# Designing a minibinder for a bacterial acyltransferase

The target is a phospholipid/glycerol acyltransferase domain-containing protein from Pseudomonadota.

Target sequence: MPTCGHRRGHAVPETDPLKARSAAAFRAFSLYLRWYFARNFRAVRITRAGMPADPAGRPLIICSNHPGWWDPAMFILLMSTLLPHRIGFGPMDAAALNRYGVLRKMGVFGIDPDTRKGAAAFLDSGLRILSDPRSVLFVTAEGAFTDPRSRPVRLRAGIAHLARRVPQAVILPLALEYPFWNERRPEALAHFGPPIQIAAGEATAGWSVAAWTAALEDSLTQAIDSLAAASITRNPALFQELLRGTAGVGGVYDLWRHGAALLRGERFDPSHGGAAHEAPIPEPPSHEGREPPSHEGRG

Starting binder: MSDDDLDDLFDFYGIFHGLFVDEEDLDDFIDFFLKDDDDGEYYRRRFRRAIDSGDEDELIEVFIELMRYLIRKYFR

This is the structural model for those sequences.
């Protein structure tokens, strides 16, 4: 049941995502995510060929595939490491956002993706966000979790509607995937493709929604194919390492906790967004007095 | 950092606190960013004292101070 419109602030208009977001909250959460990714991935890498264009004075629209649960967190990590002077934004289902209203401080805004009103709200919010040249708007344009190997790549029309109305924006395709290479933990891999934009001075170029959709689908397909080619090599030299994974805390205990979660048949529970472990692990079998490690340095 | 930034970090503490499973996760977090930094021991000791004493106000305060320190270190 959507509860769109609940607000955290009392003086800030609900429809202005630029005023709702907080640099401090975003930076704090990005630090948490760096730690969290390091525990869950062997590394986070971007292809050297796929570094994002970052033209001054122009807002960015990131047209991304959506391979998995990790994608919004990956967007934040890429923002904080590669585009740190920009302000990131992204849509979320309004019902989910109501549960975690603080996410508005991180640039998340609510939409109802299945209604005409929701589509209008997405467009209105996008136009407001992209009026600021520092802004980056992330869109998982496929509209659902989709295997990066799937072809043809199909996008929902919302991003094309937005692209027609924001000629000042530079649109970048972003490919993500999370393969297991040669290590116990998976890799988190990214590749930005070349910019997609209307030729300079052609604010009314007349591209239809269908033409924009086709161009974006082709561009994203090429980015996904480029990332796949690099990923297949398993050659770290083709990538820049944004984050190196570390050994998990407690070694044997973490392995036991992951094993217990797997036995319950749940490794990535979508309802557990932001859980500390991707394999949610209960405490060891119920038993009194399991005490945390204690270094009593009262000191 | 502005007063609005501090209020935002207080709001974030509630979510952030729930993101750690236990004390080992917090120690690992500090080590990840500060393992060879003398200030890491300062924060580790303050957190340990706050946890041991059950002083929630101190826990919040040291969390805010740590986040401010790390933000300055990694987002100058």
């Amino acid at each position: 049941m959507p509860t769109c419109g609940h607000r955290r602030g009392h003086a800030v208009p609900e429809t202005d995502p630029l005023k709702a977001r907080s640099a401090a909250a975003f930076r704090a959460f990005s630090l948490y995510l760096r730690w969290y990714f390091a525990r869950n991935f062997r590394a986070v890498r971007i292809t050297r060929a796929g570094m994002p264009a970052d033209p001054a004075g122009r807002p960015l629209i990131i047209c991304s595939n959506h391979p998995g649960w990790w994608d919004p967190a990956m967007f934040i990590l890429l923002m904080s490491t590669l585009l740190p002077h920009r302000i990131g934004f992204g849509p979320m289902d309004a019902a989910a956002l109501n549960r975690y209203g603080v996410l508005r401080k991180m640039g998340v805004f609510g939409i109802d993706p299945d209604t005409r009103k929701g589509a209008a709200a997405f467009l209105d919010s996008g136009l407001r966000i992209l009026s600021d040249p520092r802004s980056v708007l992330f869109v998982t344009a496929e509209g659902a979790f989709t295997d990066p190997r799937s072809r043809p790549v199909r996008l929902r029309a919302g991003i094309a509607h937005l692209a027609r109305r924001v000629p000042q924006a530079v649109i970048l395709p972003l490919a993500l995937e999370y393969p297991f290479w040669n290590e116990r933990r998976p890799e988190a891999l990214a590749h930005f493709g070349p910019p997609i934009q209307i030729a300079a001075g052609e604010a009314t170029a007349g591209w239809s929604v269908a033409a924009w959709t086709a161009a974006l689908e082709d561009s994203l397909t090429q980015a996904i194919d480029s990332l796949a080619a690099a990923s297949i090599t398993r050659n770290p030299a083709l990538f820049q390492e944004l984050l190196r994974g570390t050994a998990g805390v407690g070694g044997v205990y973490d392995l036991w906790r992951h094993g217990a979660a797997l036995l319950r048949g749940e490794r990535f529970d979508p309802s557990h967004g932001g859980a500390a472990h991707e394999a949610p692990i209960p405490e060891p079998p119920s038993h009194e007095g399991r005490e945390p490690p204690s270094h009593e340095g009262r000191g | 950092m502005s007063d609005d930034d501090l209020d935002d970090l207080f709001d974030f503490y509630g979510i952030f606190h729930g993101l750690f499973v236990d004390e080992e996760d917090l120690d690992d977090f500090i080590d990840f960013f500060l393992k060879d930094d003398d200030d890491g021991e300062y924060y580790r000791r303050r957190f340990r004292r706050a946890i041991d004493s059950g002083d929630e106000d101190e826990l919040i305060e040291v969390f805010i101070e740590l986040m401010r320190y790390l933000i300055r270190k990694y987002f100058r």

All structures and binding changes here come from computation, not measurement.

1. With D25E/F33G/F75W, the modelled interaction gets much weaker. In the starting design, our first reference, binder Asp25 forms a salt bridge with target Arg39, while Phe33 and Phe75 both rest on target Leu31. Glycine removes a ring and may loosen its helix, and tryptophan needs extra room. No reliable pose emerges, so these explanations are inferences.

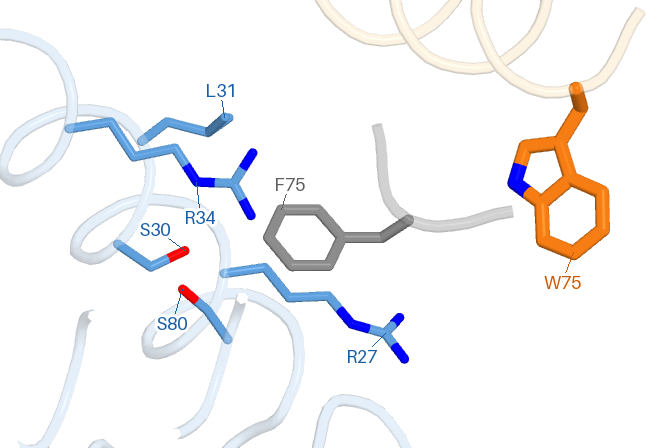
F75W on the reference pose near target Arg27 and Leu31, with the old side chain gray, the new one orange and target residues blue. The close-ups each come from a single predicted structure, whose polar contacts are dashed; the text goes by what most predictions agree on, which may be fewer bonds.

2. D5I/F32I is computed to be strongly unfavorable. In the reference, binder Asp5 touches target Ala24, and binder Phe32 lies against target Arg34, Trp35, Ala38 and Thr246. A branched isoleucine may cover that patch less well than a flat ring, though the new design cannot be placed with confidence.

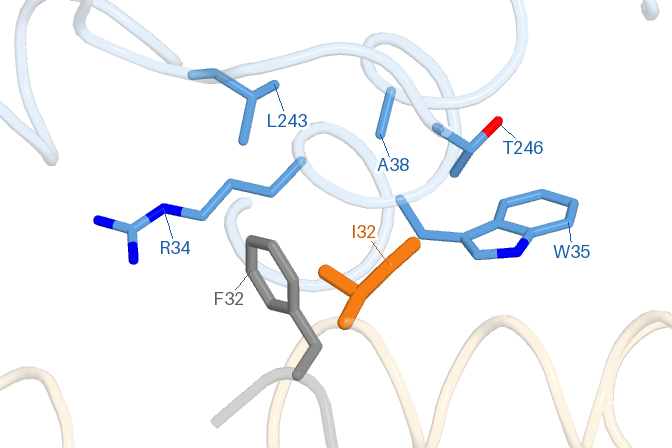
F32I beside target Arg34, Trp35, Ala38 and Thr246.

3. L19S/D28W is predicted to be harmful. Binder Leu19 normally packs against target Tyr32, while Asp28 hydrogen-bonds to target Trp35 and pairs with Arg39. The new pose is uncertain, but serine offers little nonpolar surface and tryptophan cannot form a salt bridge.

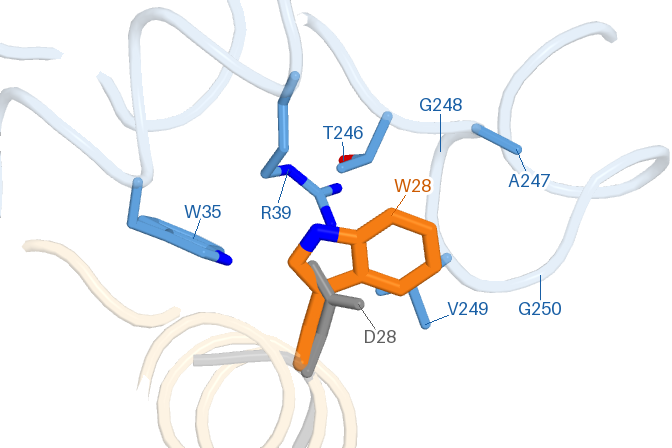
D28W on the reference pose near target Trp35 and Arg39.

4. L19S/F20Y/F29Y weakens the modelled interaction, leaving no dependable pose. These binder positions cover target Tyr32 and Trp35 in the reference. The added hydroxyls may suit that aromatic surface poorly, although L19S, shared with the previous design, could account for the loss alone.

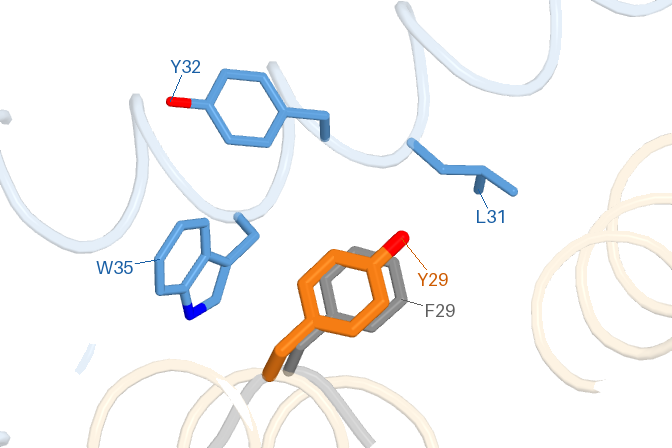
F29Y beside target Leu31, Tyr32 and Trp35.

5. For L9A/F32L, the computed effect is very unfavorable. Alanine shortens the binder side chain touching target Ala24, and leucine replaces the ring against target Trp35. Both probably give up packing, but there is no trustworthy structure to check.

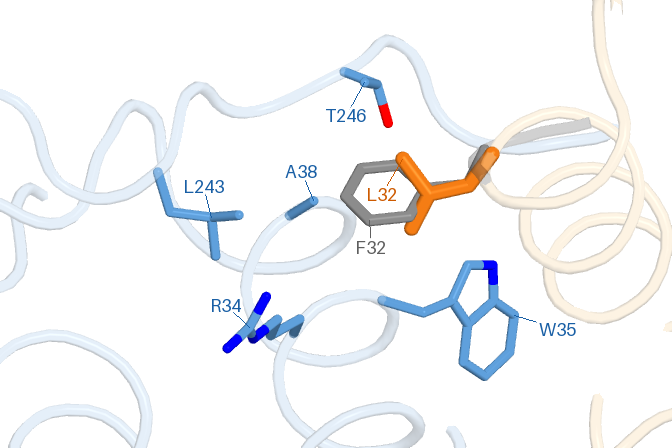
F32L on the reference pose near target Arg34, Trp35 and Ala38.

6. F16E/F32A is predicted to do serious harm. It puts a charge where binder Phe16 meets target Tyr32 and cuts binder Phe32 down to a methyl group. Stripping rings from both sites plausibly explains why the model finds no convincing placement.

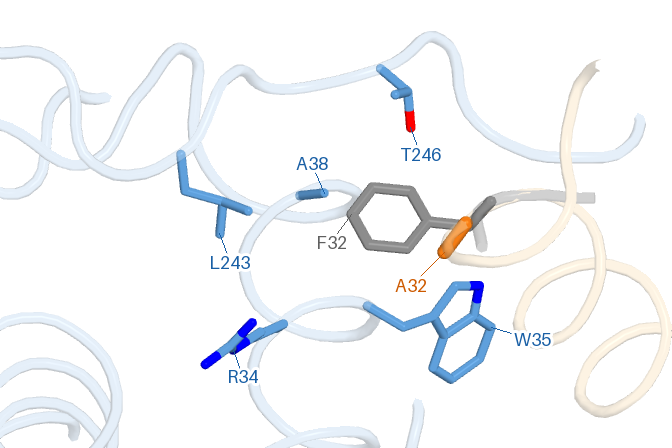
F32A on the reference pose near target Arg34, Trp35 and Ala38.

7. The modelled interaction gets far weaker with L19F/D25F/Y74D. The binder gains bulk beside target Tyr32, loses an acid that paired with target Arg39, and swaps a ring for a charge against target Leu31. That last mutation looks chemically awkward, but the pose is unresolved and any of them could be responsible.

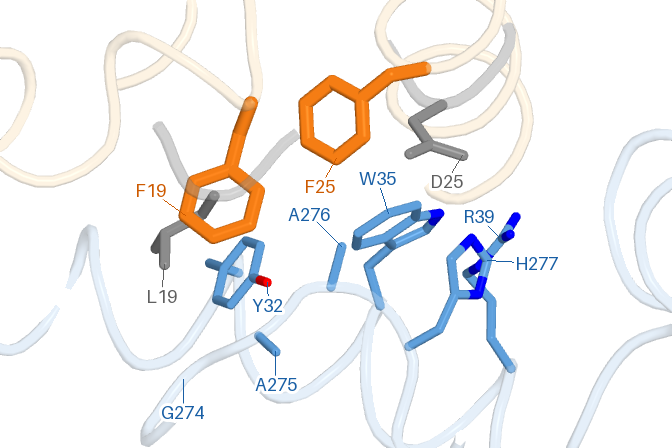
D25F and L19F on the reference pose near target Tyr32, Trp35 and Arg39.

8. D28V/F32Y is computed to be highly unfavorable, with no credible pose. Valine cannot reproduce the polar bonds from binder Asp28 to target Trp35 and Arg39. Tyrosine keeps a ring at binder position 32, so the cost may come from its hydroxyl, the missing acid, or both.

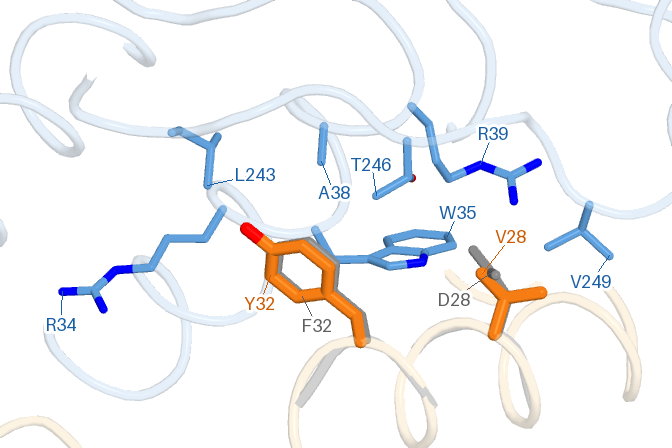
F32Y and D28V on the reference pose near target Arg34, Trp35 and Arg39.

9. The prediction for F12A/D28Q/I71L is harmful. Alanine is probably too short to replace binder Phe12 against target Ala28, Phe29 and Met106. Glutamine lacks the charge to pair with target Arg39, and leucine reshapes the side chain facing target Arg27. The new contacts cannot be read reliably.

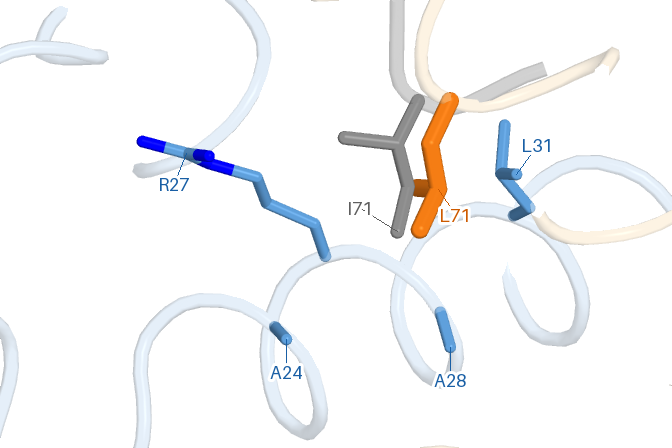
I71L beside target Ala24, Arg27, Ala28 and Leu31.

10. E24Y/D25E/F32E is predicted to be harmless, with no real gain either. The binder adopts a different pose. Its Glu25 trades target Trp35 and Arg39 for packing and a hydrogen bond with Tyr36, its Glu32 hydrogen-bonds to target Trp35, and its Tyr24 makes no lasting contact. These new bonds may offset the lost packing, so a ring at position 32 is not the only option. The reference stays.

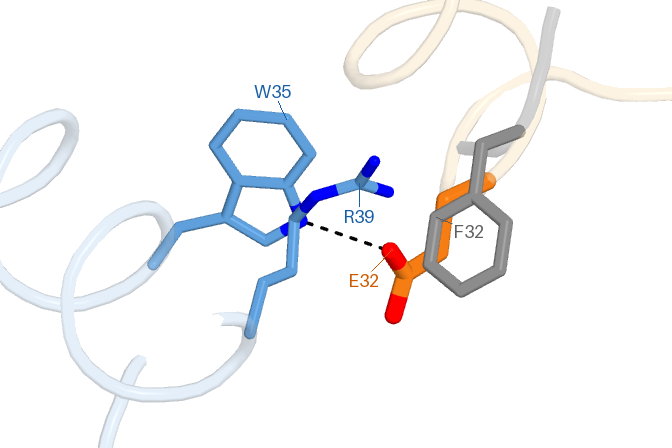
F32E near target Trp35 and Arg39, with the old binder laid onto the new pose.

11. With F12L/D27E, the modelled interaction gets stronger. Binder Phe12 lay against target Ala28, Phe29 and Met106, whereas Leu12 meets Ala25 and Val102. Binder Ile71 also picks up target Ala28. Position 27 has no stable target contact before or after, which suggests, without proving, that leucine's fit supplies the gain. This design becomes the reference.

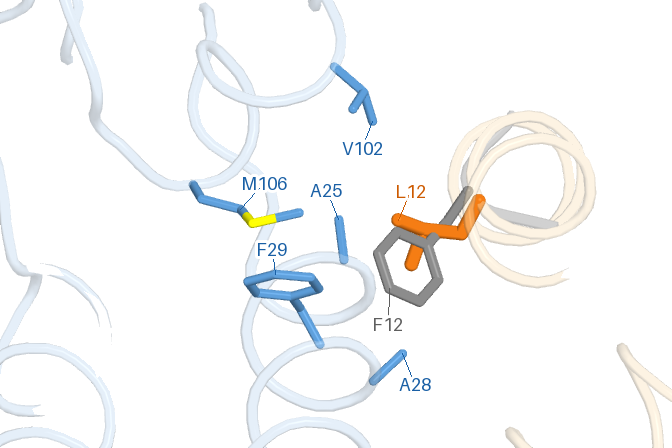
F12L among target Ala25, Ala28, Phe29, Val102 and Met106.

12. F16E/L70R is computed to be very unfavorable, and no clear pose survives. Charges replace the hydrophobic binder side chains on target Tyr32 and Leu31. Burying a charge without a partner is costly, which may explain why both designs containing F16E fare badly.

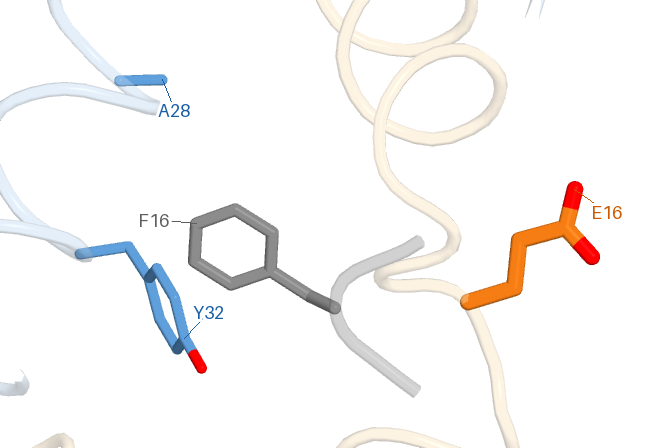
F16E on the reference pose near target Ala28 and Tyr32.

13. D11E/V21T/M67F is predicted to be helpful. Binder Glu11 keeps the salt bridge to target Lys105, Phe67 takes over methionine's contact with target Ala28, and position 21 still has no persistent partner. Binder Asp8 stops packing on target Ser22, as does Leu70 on target Leu31. The contacts do not explain the gain, but all three mutations carry forward.

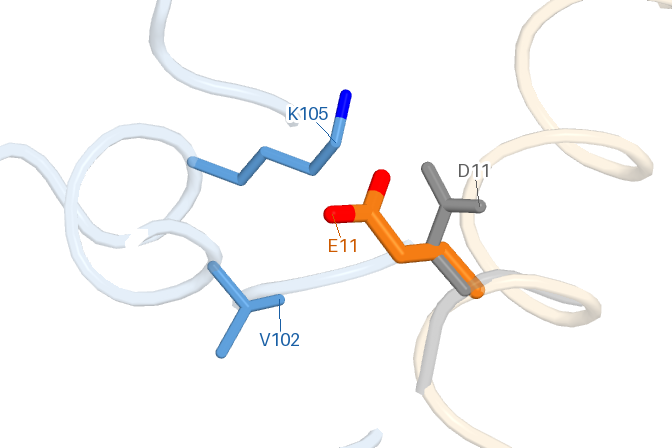
D11E beside target Val102 and Lys105.

14. I15F/F16L/D38P strengthens the modelled interaction. Binder Ile15 touched only target Val102, but in a shifted pose Phe15 also reaches Phe29, Leu103 and Met106. Binder Leu16 keeps target Phe29 while releasing Ala28 and Tyr32, and Leu19 gains packing on target Phe29 and a backbone hydrogen bond with Tyr32. Pro38 sits in a binder loop without steady target contact. Fuller coverage of the hydrophobic patch is a likely benefit, though no mutation is tested alone. This is the new reference.

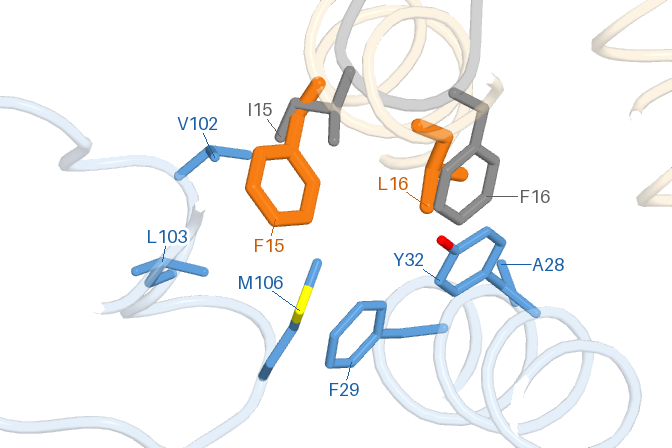
I15F and F16L among target Phe29, Tyr32, Val102, Leu103 and Met106.

15. L19A/D25L makes the modelled interaction weaker. Binder Leu19 covered target Phe29 and Tyr32, while Ala19 only grazes Tyr32. Leu25 rests on target Trp35 as aspartate did. As the pose shifts, binder Asp8 and Glu11 gain contacts with target Lys105 and Val102 respectively, but Leu12 loses target Ala25 and Val102, and Phe15 loses Met106. The lost hydrophobic packing seems to outweigh the gains.

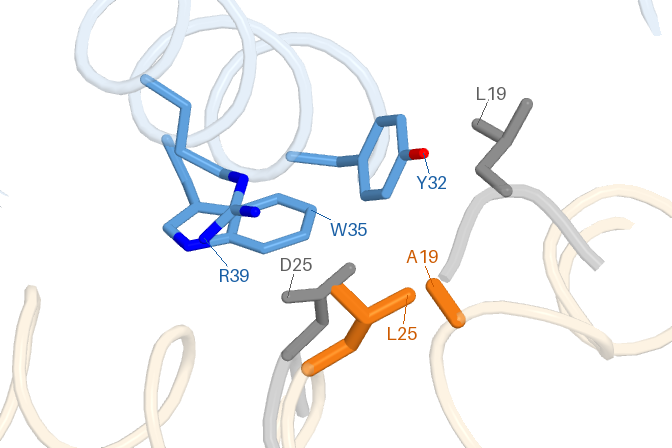
L19A and D25L near target Tyr32, Trp35 and Arg39, with the old binder laid onto the new pose.

16. F20P/F33L/F75L is predicted to be severely harmful. Binder Phe20 bridged target Tyr32 and Trp35, while Phe33 and Phe75 met target Leu31. The smaller replacements probably leave gaps, and proline restricts the loop, but the model settles on no firm pose.

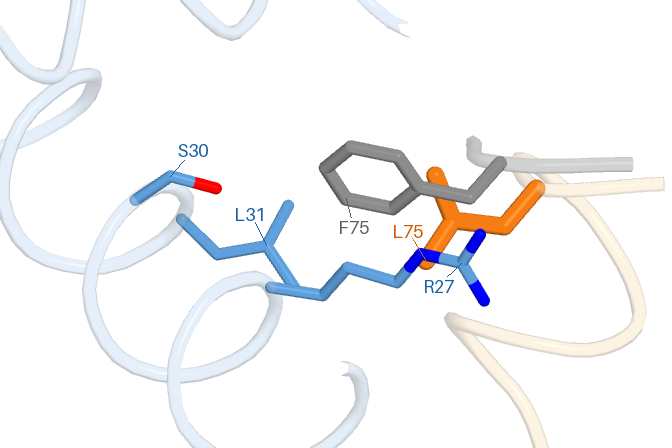
F75L on the reference pose near target Arg27, Ser30 and Leu31.

Design 14 is the best overall, with a confidently modelled interface and much stronger predicted binding than the start. It carries D11E/F12L/I15F/F16L/V21T/D27E/D38P/M67F.

Final binder: MSDDDLDDLFELYGFLHGLFTDEEDLEDFIDFFLKDDPDGEYYRRRFRRAIDSGDEDELIEVFIELFRYLIRKYFR

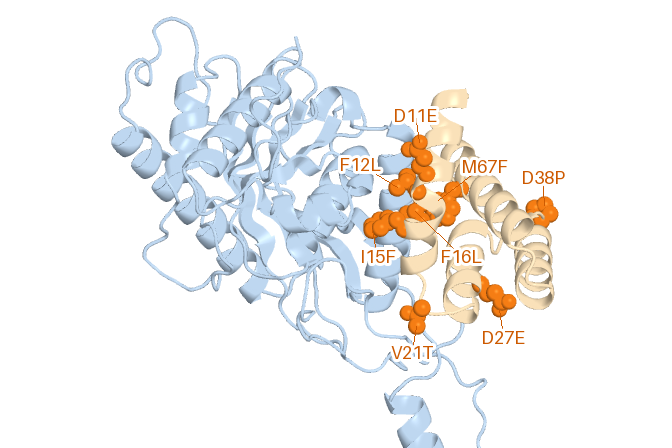
The final complex, with the target pale blue, the binder pale orange and the mutated side chains as orange spheres.

The predictions favor a broad hydrophobic face with acids at its edges. On the binder's first helix, that means leucines at 12, 16 and 19 and phenylalanine at 15, together covering target Ala25, Phe29, Tyr32, Val102, Leu103 and Met106. Binder Phe20, Phe29 and Phe32 gather around target Trp35, while Phe33, Phe67, Ile71, Tyr74 and Phe75 cover the stretch holding target Arg27, Ala28 and Leu31. Acids at binder positions 8 and 11 pair with target Lys105, and Asp28 pairs with target Arg39.

The predictions argue against shrinking binder Leu19, removing the charge at 28, or placing charges at 16, 70 or 74. Replacing the rings at 20, 32, 33 or 75 also accompanies losses, except for Glu32 in a different pose. Since every design combines mutations, these preferences are better supported as a pattern than at any single position.